Mutating a nanobody against the granaticin acyl carrier protein

The target is the bacterial acyl carrier protein of granaticin polyketide synthase.

Target sequence: MARLTLDGLRTILVACAGEDDGVDLSGDILDITFEELGYDSLALMESASRIERELGVALADGDINEELTPRVLLDLVNGAQAEAA

Starting nanobody (VHH) sequence: QVQLQESGGGVVGPGGSLRLACAFSGRTDSILQAAWFRQTPGEERDFVAAIIWRKGRTSYGDFVEGRFTITRDNAKNTVNLQMNFLKPEDTADYYCAARARGGPRRVYTYWGQGTQVTVSS

In silico complex, binder last:
């Protein structure tokens, strides 16, 4: 299982939610919440489901919401990968 | 609720500069992003610039080509658009907008009434 990188996360977010008029995902976004980046809970849950399928990890539904940052989400995903493997 | 009011529009010659301001009032602690859009009559709205309220990260429409700068002034609770090297093609109504906590996905829910910028030879 490959670890999820910030670039990998960007790819999944764009694929699930599309591009937008507004602040894009380029640059250092690790500590900007998904809510601040313009994602709602539905778009984020869709992205999380894709992450689960692609990386073979399980993410608790209660842990996934738009108040997370990319940093926290990457930590959750990559921690779950280590445990599941 | 959040209220937005634009100011600073006017008439300028090509190559000139203008500085637009958007004053925010009401529940400004709920603001996540602020943005500027522009529109000419009969056309779709164009994205000009956006800024993340808390962190100040910015993004610009392709036509801006480095000529405009969006900033936030914490002391005045305003968002500004400095417009340099203006061209006749920049003539439009300019609107400020905001995304707030709890709003629909990727929608600017709050809008000002617009300020006209006219670039004439």
């Amino acid at each position: 299982m490959a670890r999820l990188t910030l670039d990998g996360l960007r790819t999944i977010l764009v694929a699930c939610a599309g591009e937008d008029d507004g602040v894009d995902l380029s640059g250092d976004i690790l500590d900007i919440t998904f809510e601040e980046l313009g994602y709602d809970s539905l778009a984020l849950m869709e992205s999380a489901s894709r992450i689960e399928r692609e990386l073979g990890v399980a993410l608790a539904d209660g842990d996934i919401n738009e108040e997370l940052t990319p940093r926290v989400l990457l930590d959750l995903v990559n921690g779950a990968q280590a445990e599941a493997a | 609720q959040v209220q937005l009011q634009e100011s600073g529009g006017g008439v300028v010659g090509p190559g000139g500069s203008l500085r637009l301001a958007c004053a925010f009032s009401g529940r400004t602690d709920s603001i996540l992003q602020a943005a500027w859009f522009r529109q000419t009559p009969g056309e779709e709205r164009d994205f000009v610039a956006a800024i993340i309220w808390r962190k100040g990260r910015t993004s610009y429409g392709d036509f801006v080509e480095g000529r405009f700068t969006i900033t936030r002034d914490n002391a005045k609770n305003t968002v500004n658009l400095q417009m340099n090297f203006l061209k006749p093609e920049d003539t439009a109504d300019y609107y400020c907008a905001a995304r707030a906590r709890g709003g629909p996905r990727r929608v600017y829910t709050y809008w000002g009434q617009g300020t006209q910028v006219t670039v004439s030879s």

The site is a stretch of loops and helical segments from target A17 to A43, rich in aspartate, glutamate and glycine. Numbering is sequential along each chain, with no antibody scheme applied. Every structure and binding outcome here comes from computation rather than experiment. Each mutant is compared with the reference, the best design so far, which is initially the starting nanobody.

1. S to N at position 59 in CDR2, and R to F at position 105 in CDR3. The starting nanobody has no reliable pose, so the old contacts are unknown. The mutant shows a predicted affinity gain and becomes the reference. N59 hydrogen-bonds to the target's D21 backbone and rests against D24, while F105 lies on target Y39, D40 and A43. An aromatic ring plausibly suits that partly nonpolar patch, but either mutation could be responsible.

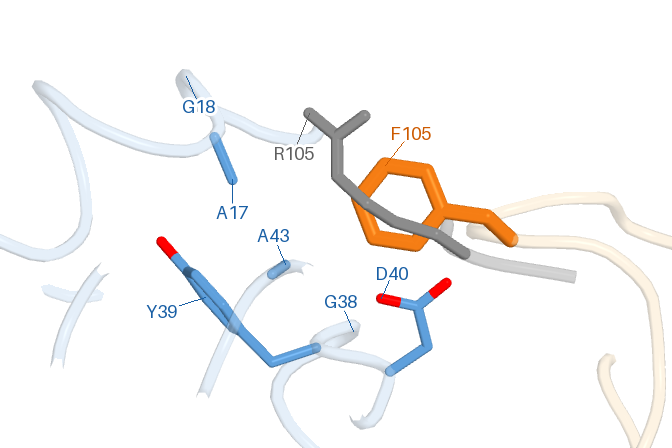
R to F at position 105, with the old side chain gray, the new one orange, and target residues including Y39, D40 and A43 blue. Dashes in these pictures mark polar contacts in a single prediction; the description keeps to bonds found in a majority of the models.

2. Q to L at position 33 in CDR1, and R to K at position 106 in CDR3. Q33 hydrogen-bonds to the target backbone at G22, and R106 does so at A17, G18, E19 and G38. Judged against the reference, the predicted hold is far looser. No credible pose emerges. Leucine's side chain cannot hydrogen-bond and lysine offers fewer donors than arginine, so both may contribute.

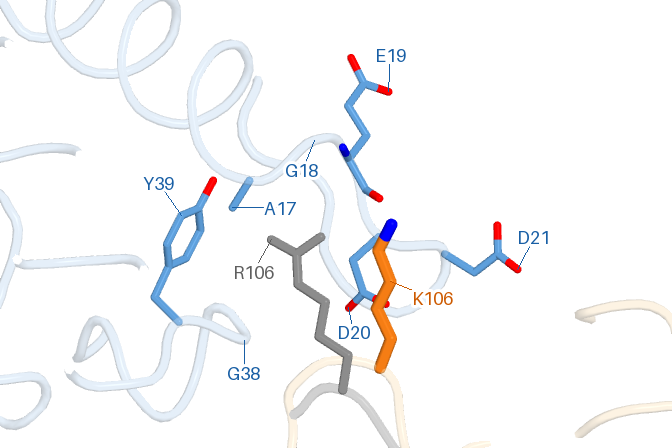
R to K at position 106, overlaid on the reference pose near target A17, G18, E19 and G38.

3. R to L at position 57 in CDR2, and A to V at position 100 in CDR3. R57 bonds to the target backbone at D24 and D28 and touches I32; A100 has no stable contact. This pair is flagged as probably tighter in the model and is carried forward. L57 sits against target G27 and I32, a reasonable setting for a nonpolar side chain. V100 also lacks a stable contact, though it could influence loop shape.

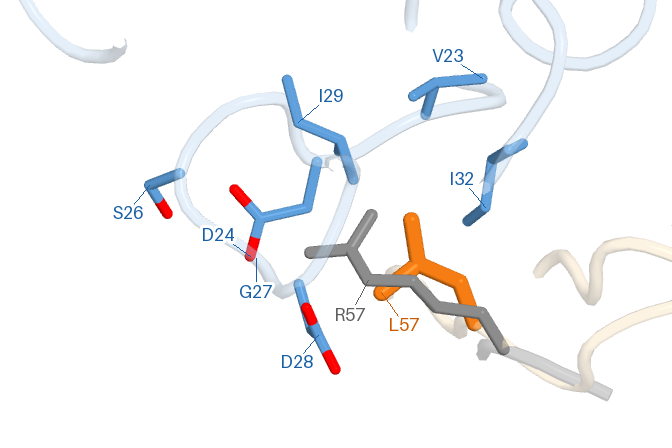
R to L at position 57, with target D24, G27, D28 and I32.

4. F to Y at position 105, where the ring covers target G38, Y39, D40 and A43. Predicted affinity is about level, and the reference stays. Y105 keeps target Y39 and D40. Binder K55 and R101 pick up contacts, while R106 loses its bond to target G18. The added hydroxyl seems to bring no net benefit here.

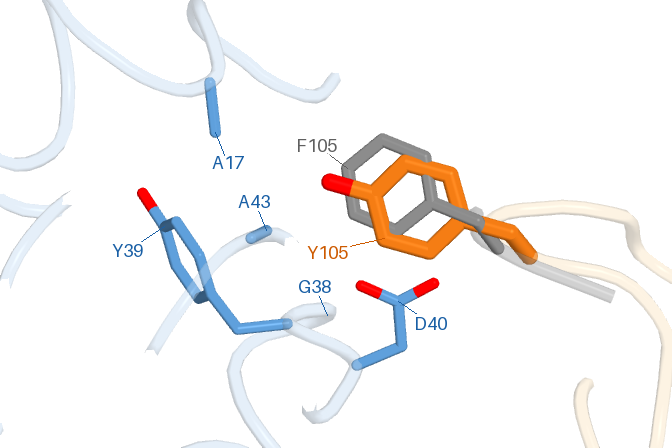
F to Y at position 105, with target G38, Y39, D40 and A43.

5. R to F at position 99 in CDR3. R99 forms a salt bridge with target D20. Against the reference, the modelled hold is looser. F99 leans on target G38 instead, and binder Q33 shifts from target G22 to V23. Nonpolar contact apparently cannot replace a charge pair on this acidic loop.

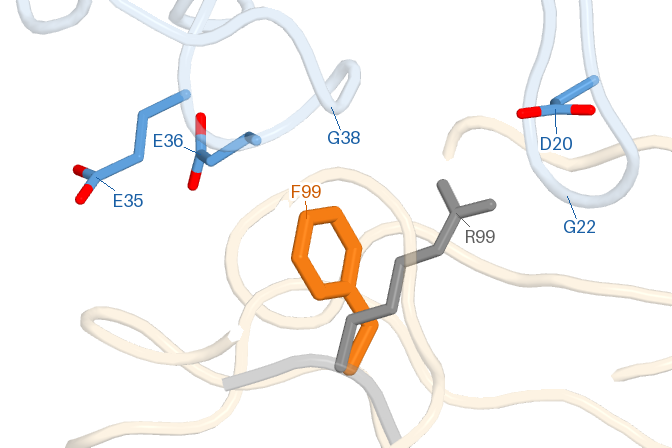
R to F at position 99, with target D20, G22 and G38.

6. L to D at position 32 in CDR1, and A to V at position 50 in CDR2. L32 touches target E35, and A50 touches target G22. The prediction flags this mutant as far looser. It cannot be placed reliably. Aspartate may be repelled by the target's glutamates, and valine may crowd the glycine loop, but the effects are not separated.

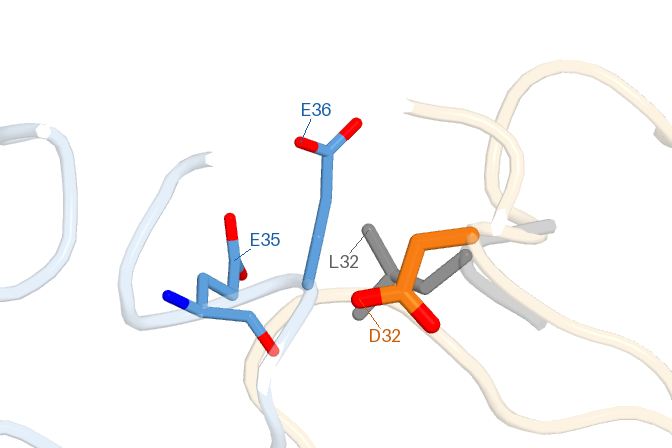
L to D at position 32, overlaid on the reference pose near target E35 and E36.

7. I to H at position 52 in CDR2, and R to H at position 99. I52 rests on target E36, and R99 pairs with target D20. The result is a large predicted affinity loss, with no dependable pose. Histidine is polar and mostly uncharged, so it probably replaces neither the nonpolar contact nor the salt bridge.

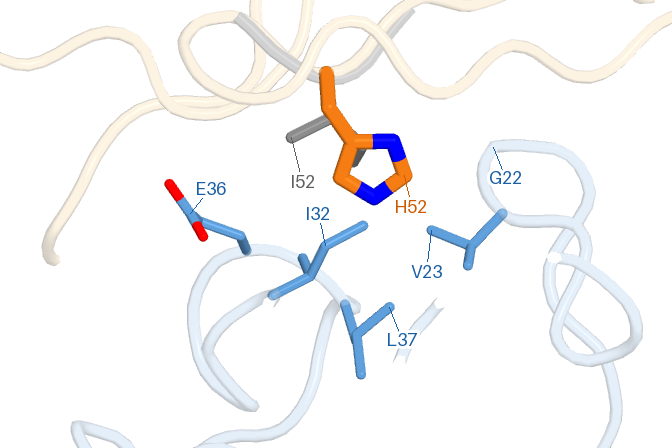
I to H at position 52, overlaid on the reference pose near target V23, I32 and E36.

8. Y to W at position 108 in CDR3. Y108 only grazes target G22. Judged against the reference, the predicted hold is firmer, and W108 is kept. The larger ring settles onto target G22, likely because glycine leaves its backbone open to a flat surface. Binder Q33 moves its hydrogen bond to the target's E36 backbone, and binder L32 and R101 gain contact with target E36 and E35, respectively.

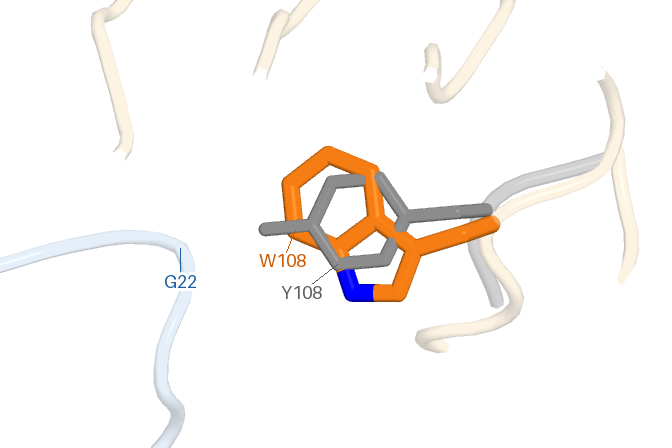
Y to W at position 108, with target G22.

9. L to N at position 57, and F to Y at position 105. L57 touches target G27 and I32; F105 touches target Y39, D40 and A43. The model flags the pair as probably looser. N57 trades target G27 for a backbone bond to D28, Y105 leaves target A43, and binder A50, I52 and R106 lose some packing. Tyrosine alone is neutral in mutant 4, which casts suspicion on N57, although the reference has since changed.

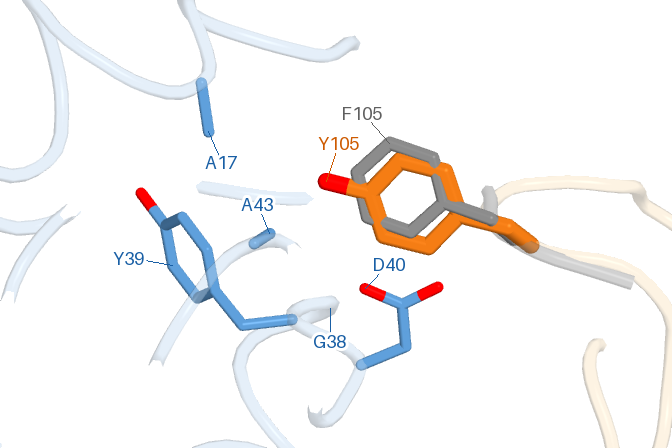
F to Y at position 105, with target Y39, D40 and A43.

10. R to Q at both positions 99 and 106. R99 pairs with target D20, while R106 bonds to the target backbone at A17 and G18. Predicted affinity falls sharply, and the binding pose becomes uncertain. Glutamine can still donate hydrogen bonds, which suggests that arginine's charge or reach matters here.

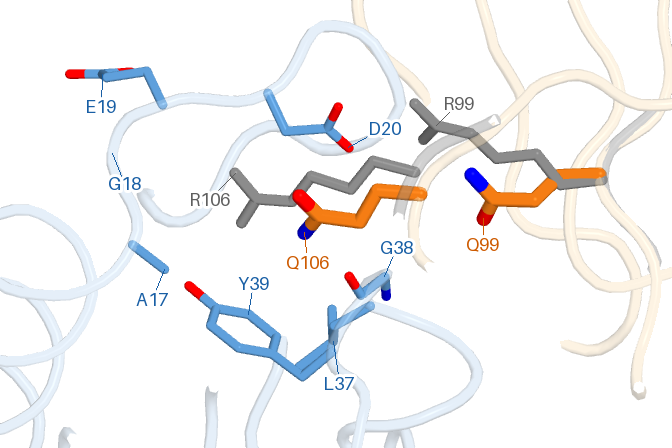
R to Q at positions 99 and 106, overlaid on the reference pose near target A17, G18 and D20.

11. Q to S at position 33, and R to K at position 54 in CDR2. Q33 touches target G22 and bonds to the E36 backbone; R54 forms a salt bridge with target E36 and bonds to the D31 backbone. The computed hold is looser than the reference's. S33 has no lasting contact, and K54 merely brushes target E36. Serine is probably too short, and lysine may lack the geometry to span arginine's partners.

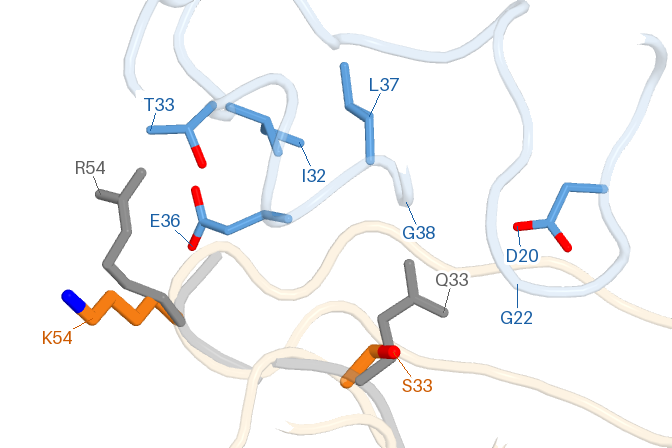
R to K at position 54 and Q to S at position 33, with target G22 and E36.

12. R to Y at position 99, and R to N at position 106. These arginines engage target D20 and the backbone of A17 and G18. The mutant is flagged as far looser in prediction. Y99 lies against target G38, which N106 scarcely reaches. The salt bridge and those backbone bonds are gone, likely leaving CDR3 poorly anchored.

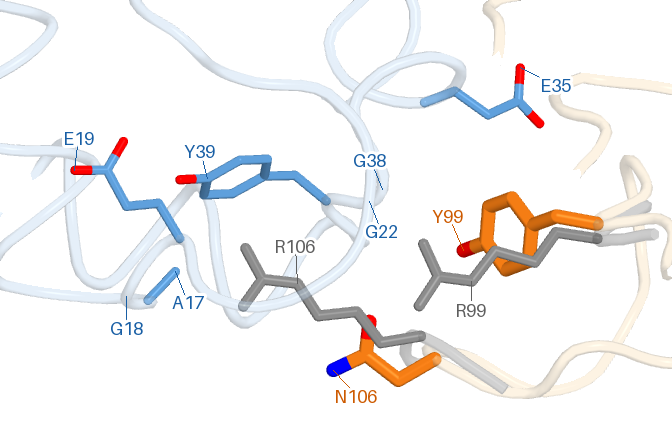
R to N at position 106 and R to Y at position 99, with target A17, G18 and G38.

13. R to I at position 54, and R to L at position 99. The old residues form salt bridges with target E36 and D20, respectively. The mutant shows a predicted affinity loss. I54 hardly meets target E36, and L99 turns to target G38. As in mutant 5, nonpolar side chains seem poor substitutes for charge pairs.

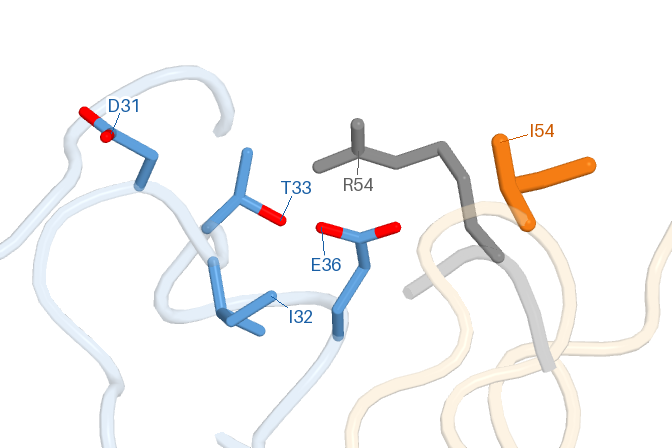
R to I at position 54, with target D31, I32, T33 and E36.

14. A to Q at position 50, and W to H at position 108. Both old residues sit against target G22. Relative to the reference, the expected hold is far looser, and no trustworthy pose is found. Glutamine may be too bulky for this close approach, while histidine offers less flat surface than tryptophan.

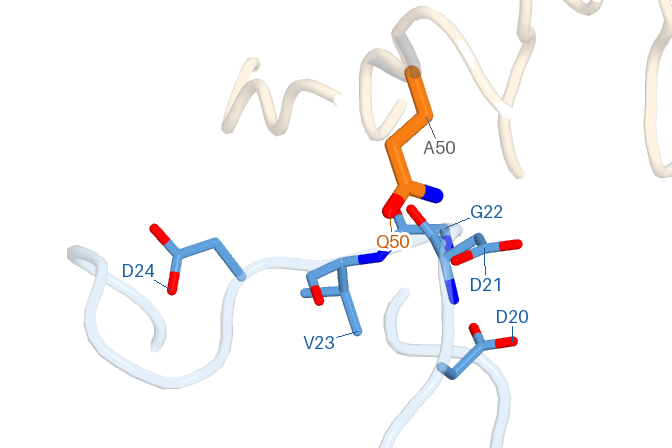
A to Q at position 50, overlaid on the reference pose near target D21, G22 and V23.

15. Q to L at position 33, and I to R at position 52. Q33 touches target G22 and bonds to the backbone of target E36, on which binder I52 also rests. The model flags this pair as far looser and cannot settle on a pose. Extra positive charge is apparently not enough: arginine may not fit here, and leucine gives up a hydrogen bond.

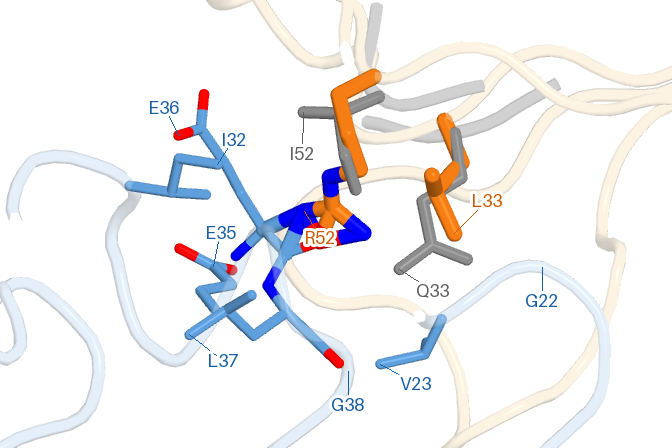
I to R at position 52 and Q to L at position 33, with target G22, V23, I32 and E36.

16. G to I at position 102 in CDR3, and F to W at position 105. G102 skims target E35; F105 covers target Y39, D40 and A43. Predicted affinity drops steeply, leaving no reliable pose to inspect. The loop may need glycine's flexibility, or tryptophan may be too large for the patch.

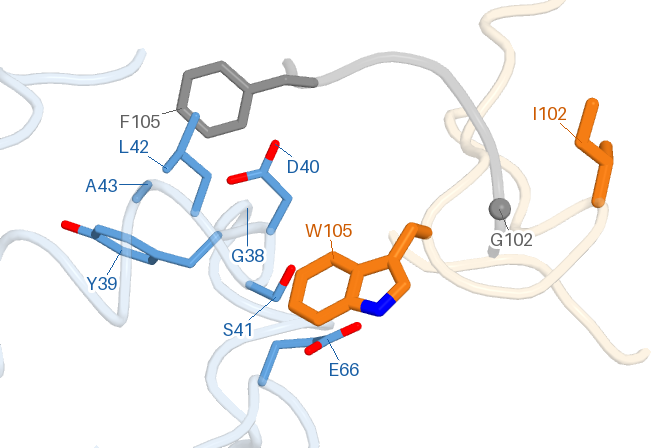
F to W at position 105 and G to I at position 102, overlaid on the reference pose near target Y39, D40 and A43.

17. R to K at position 106, on its own. R106 bonds to the target backbone at A17 and G18 and lies against A17 and D20. Judged against the reference, the predicted hold is looser. K106 keeps those bonds and adds others to target E19 and G38, though it no longer packs against A17. The contacts do not readily explain the loss; arginine's flat guanidinium group may simply fit better.

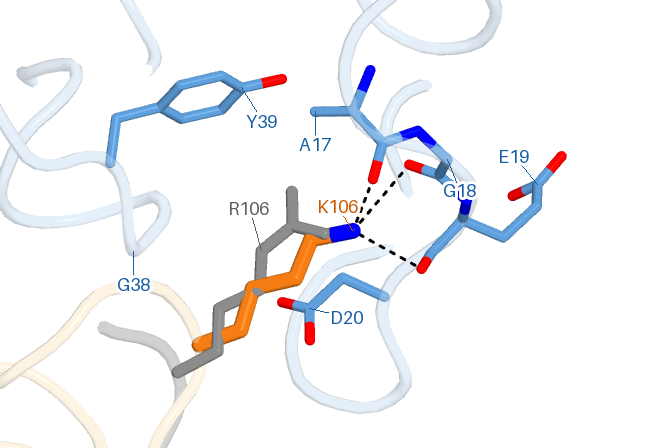
R to K at position 106, with target A17, G18, E19, D20 and G38.

18. L to I at position 32, and F to Y at position 105. L32 touches target E35 and E36; F105 touches target Y39, D40 and A43. This mutant is flagged as probably tighter in the model and becomes the reference. Binder I32 keeps only target E36, Y105 retains the ring's partners, and R106 loses its bond to target G18. These contacts do not account for the gain. Earlier tyrosine mutants hint at a role for isoleucine or the combination, but isoleucine is never tested alone.

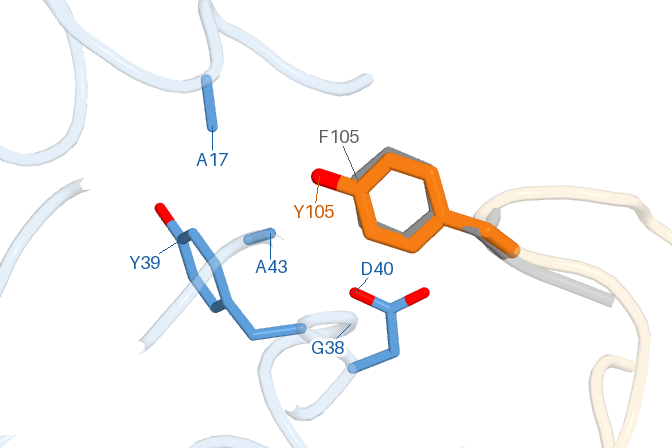
F to Y at position 105, with target A17, Y39, D40 and A43.

Mutant 18 is the best design overall, with a confidently modelled interface and predicted binding far better than the start. It carries the introduced residues I32, L57, N59, V100, Y105 and W108.

Final sequence: QVQLQESGGGVVGPGGSLRLACAFSGRTDSIIQAAWFRQTPGEERDFVAAIIWRKGLTNYGDFVEGRFTITRDNAKNTVNLQMNFLKPEDTADYYCAARVRGGPYRVWTYWGQGTQVTVSS

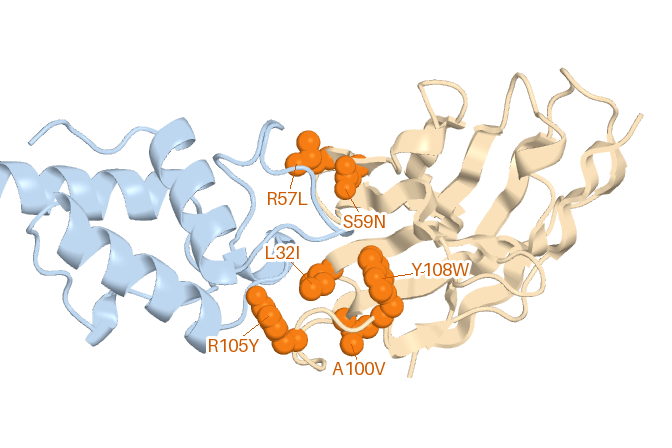
The final complex, with the target pale blue, the binder pale orange, and side chains that differ from the start as orange spheres.

The predictions favor a binder that meets this acidic surface with well-placed arginines. Binder R99 pairs with target D20, R54 with target E36 and R101 with target E35, while R106 holds the target backbone at A17. The evidence is clearest at binder positions 99 and 106, where single replacements weaken predicted binding, even with lysine at 106.

Around these charges, the models favor close packing. Target G22 takes a broad tryptophan at binder position 108 beside a small alanine at 50. The patch at target Y39, D40 and A43 takes phenylalanine or tyrosine at 105. Branched nonpolar side chains suit binder positions 32, 52 and 57, and the amides of binder Q33 and N59 bond to the target backbone.

The predictions argue against removing the interface arginines at 54, 99 and 106. With less certainty, because the mutations come in pairs (as they also do at 54), they disfavor an acid at binder position 32, leucine or serine at 33, bulk at 50 or 102, polar residues at 52 or 57, tryptophan at 105 and histidine at 108.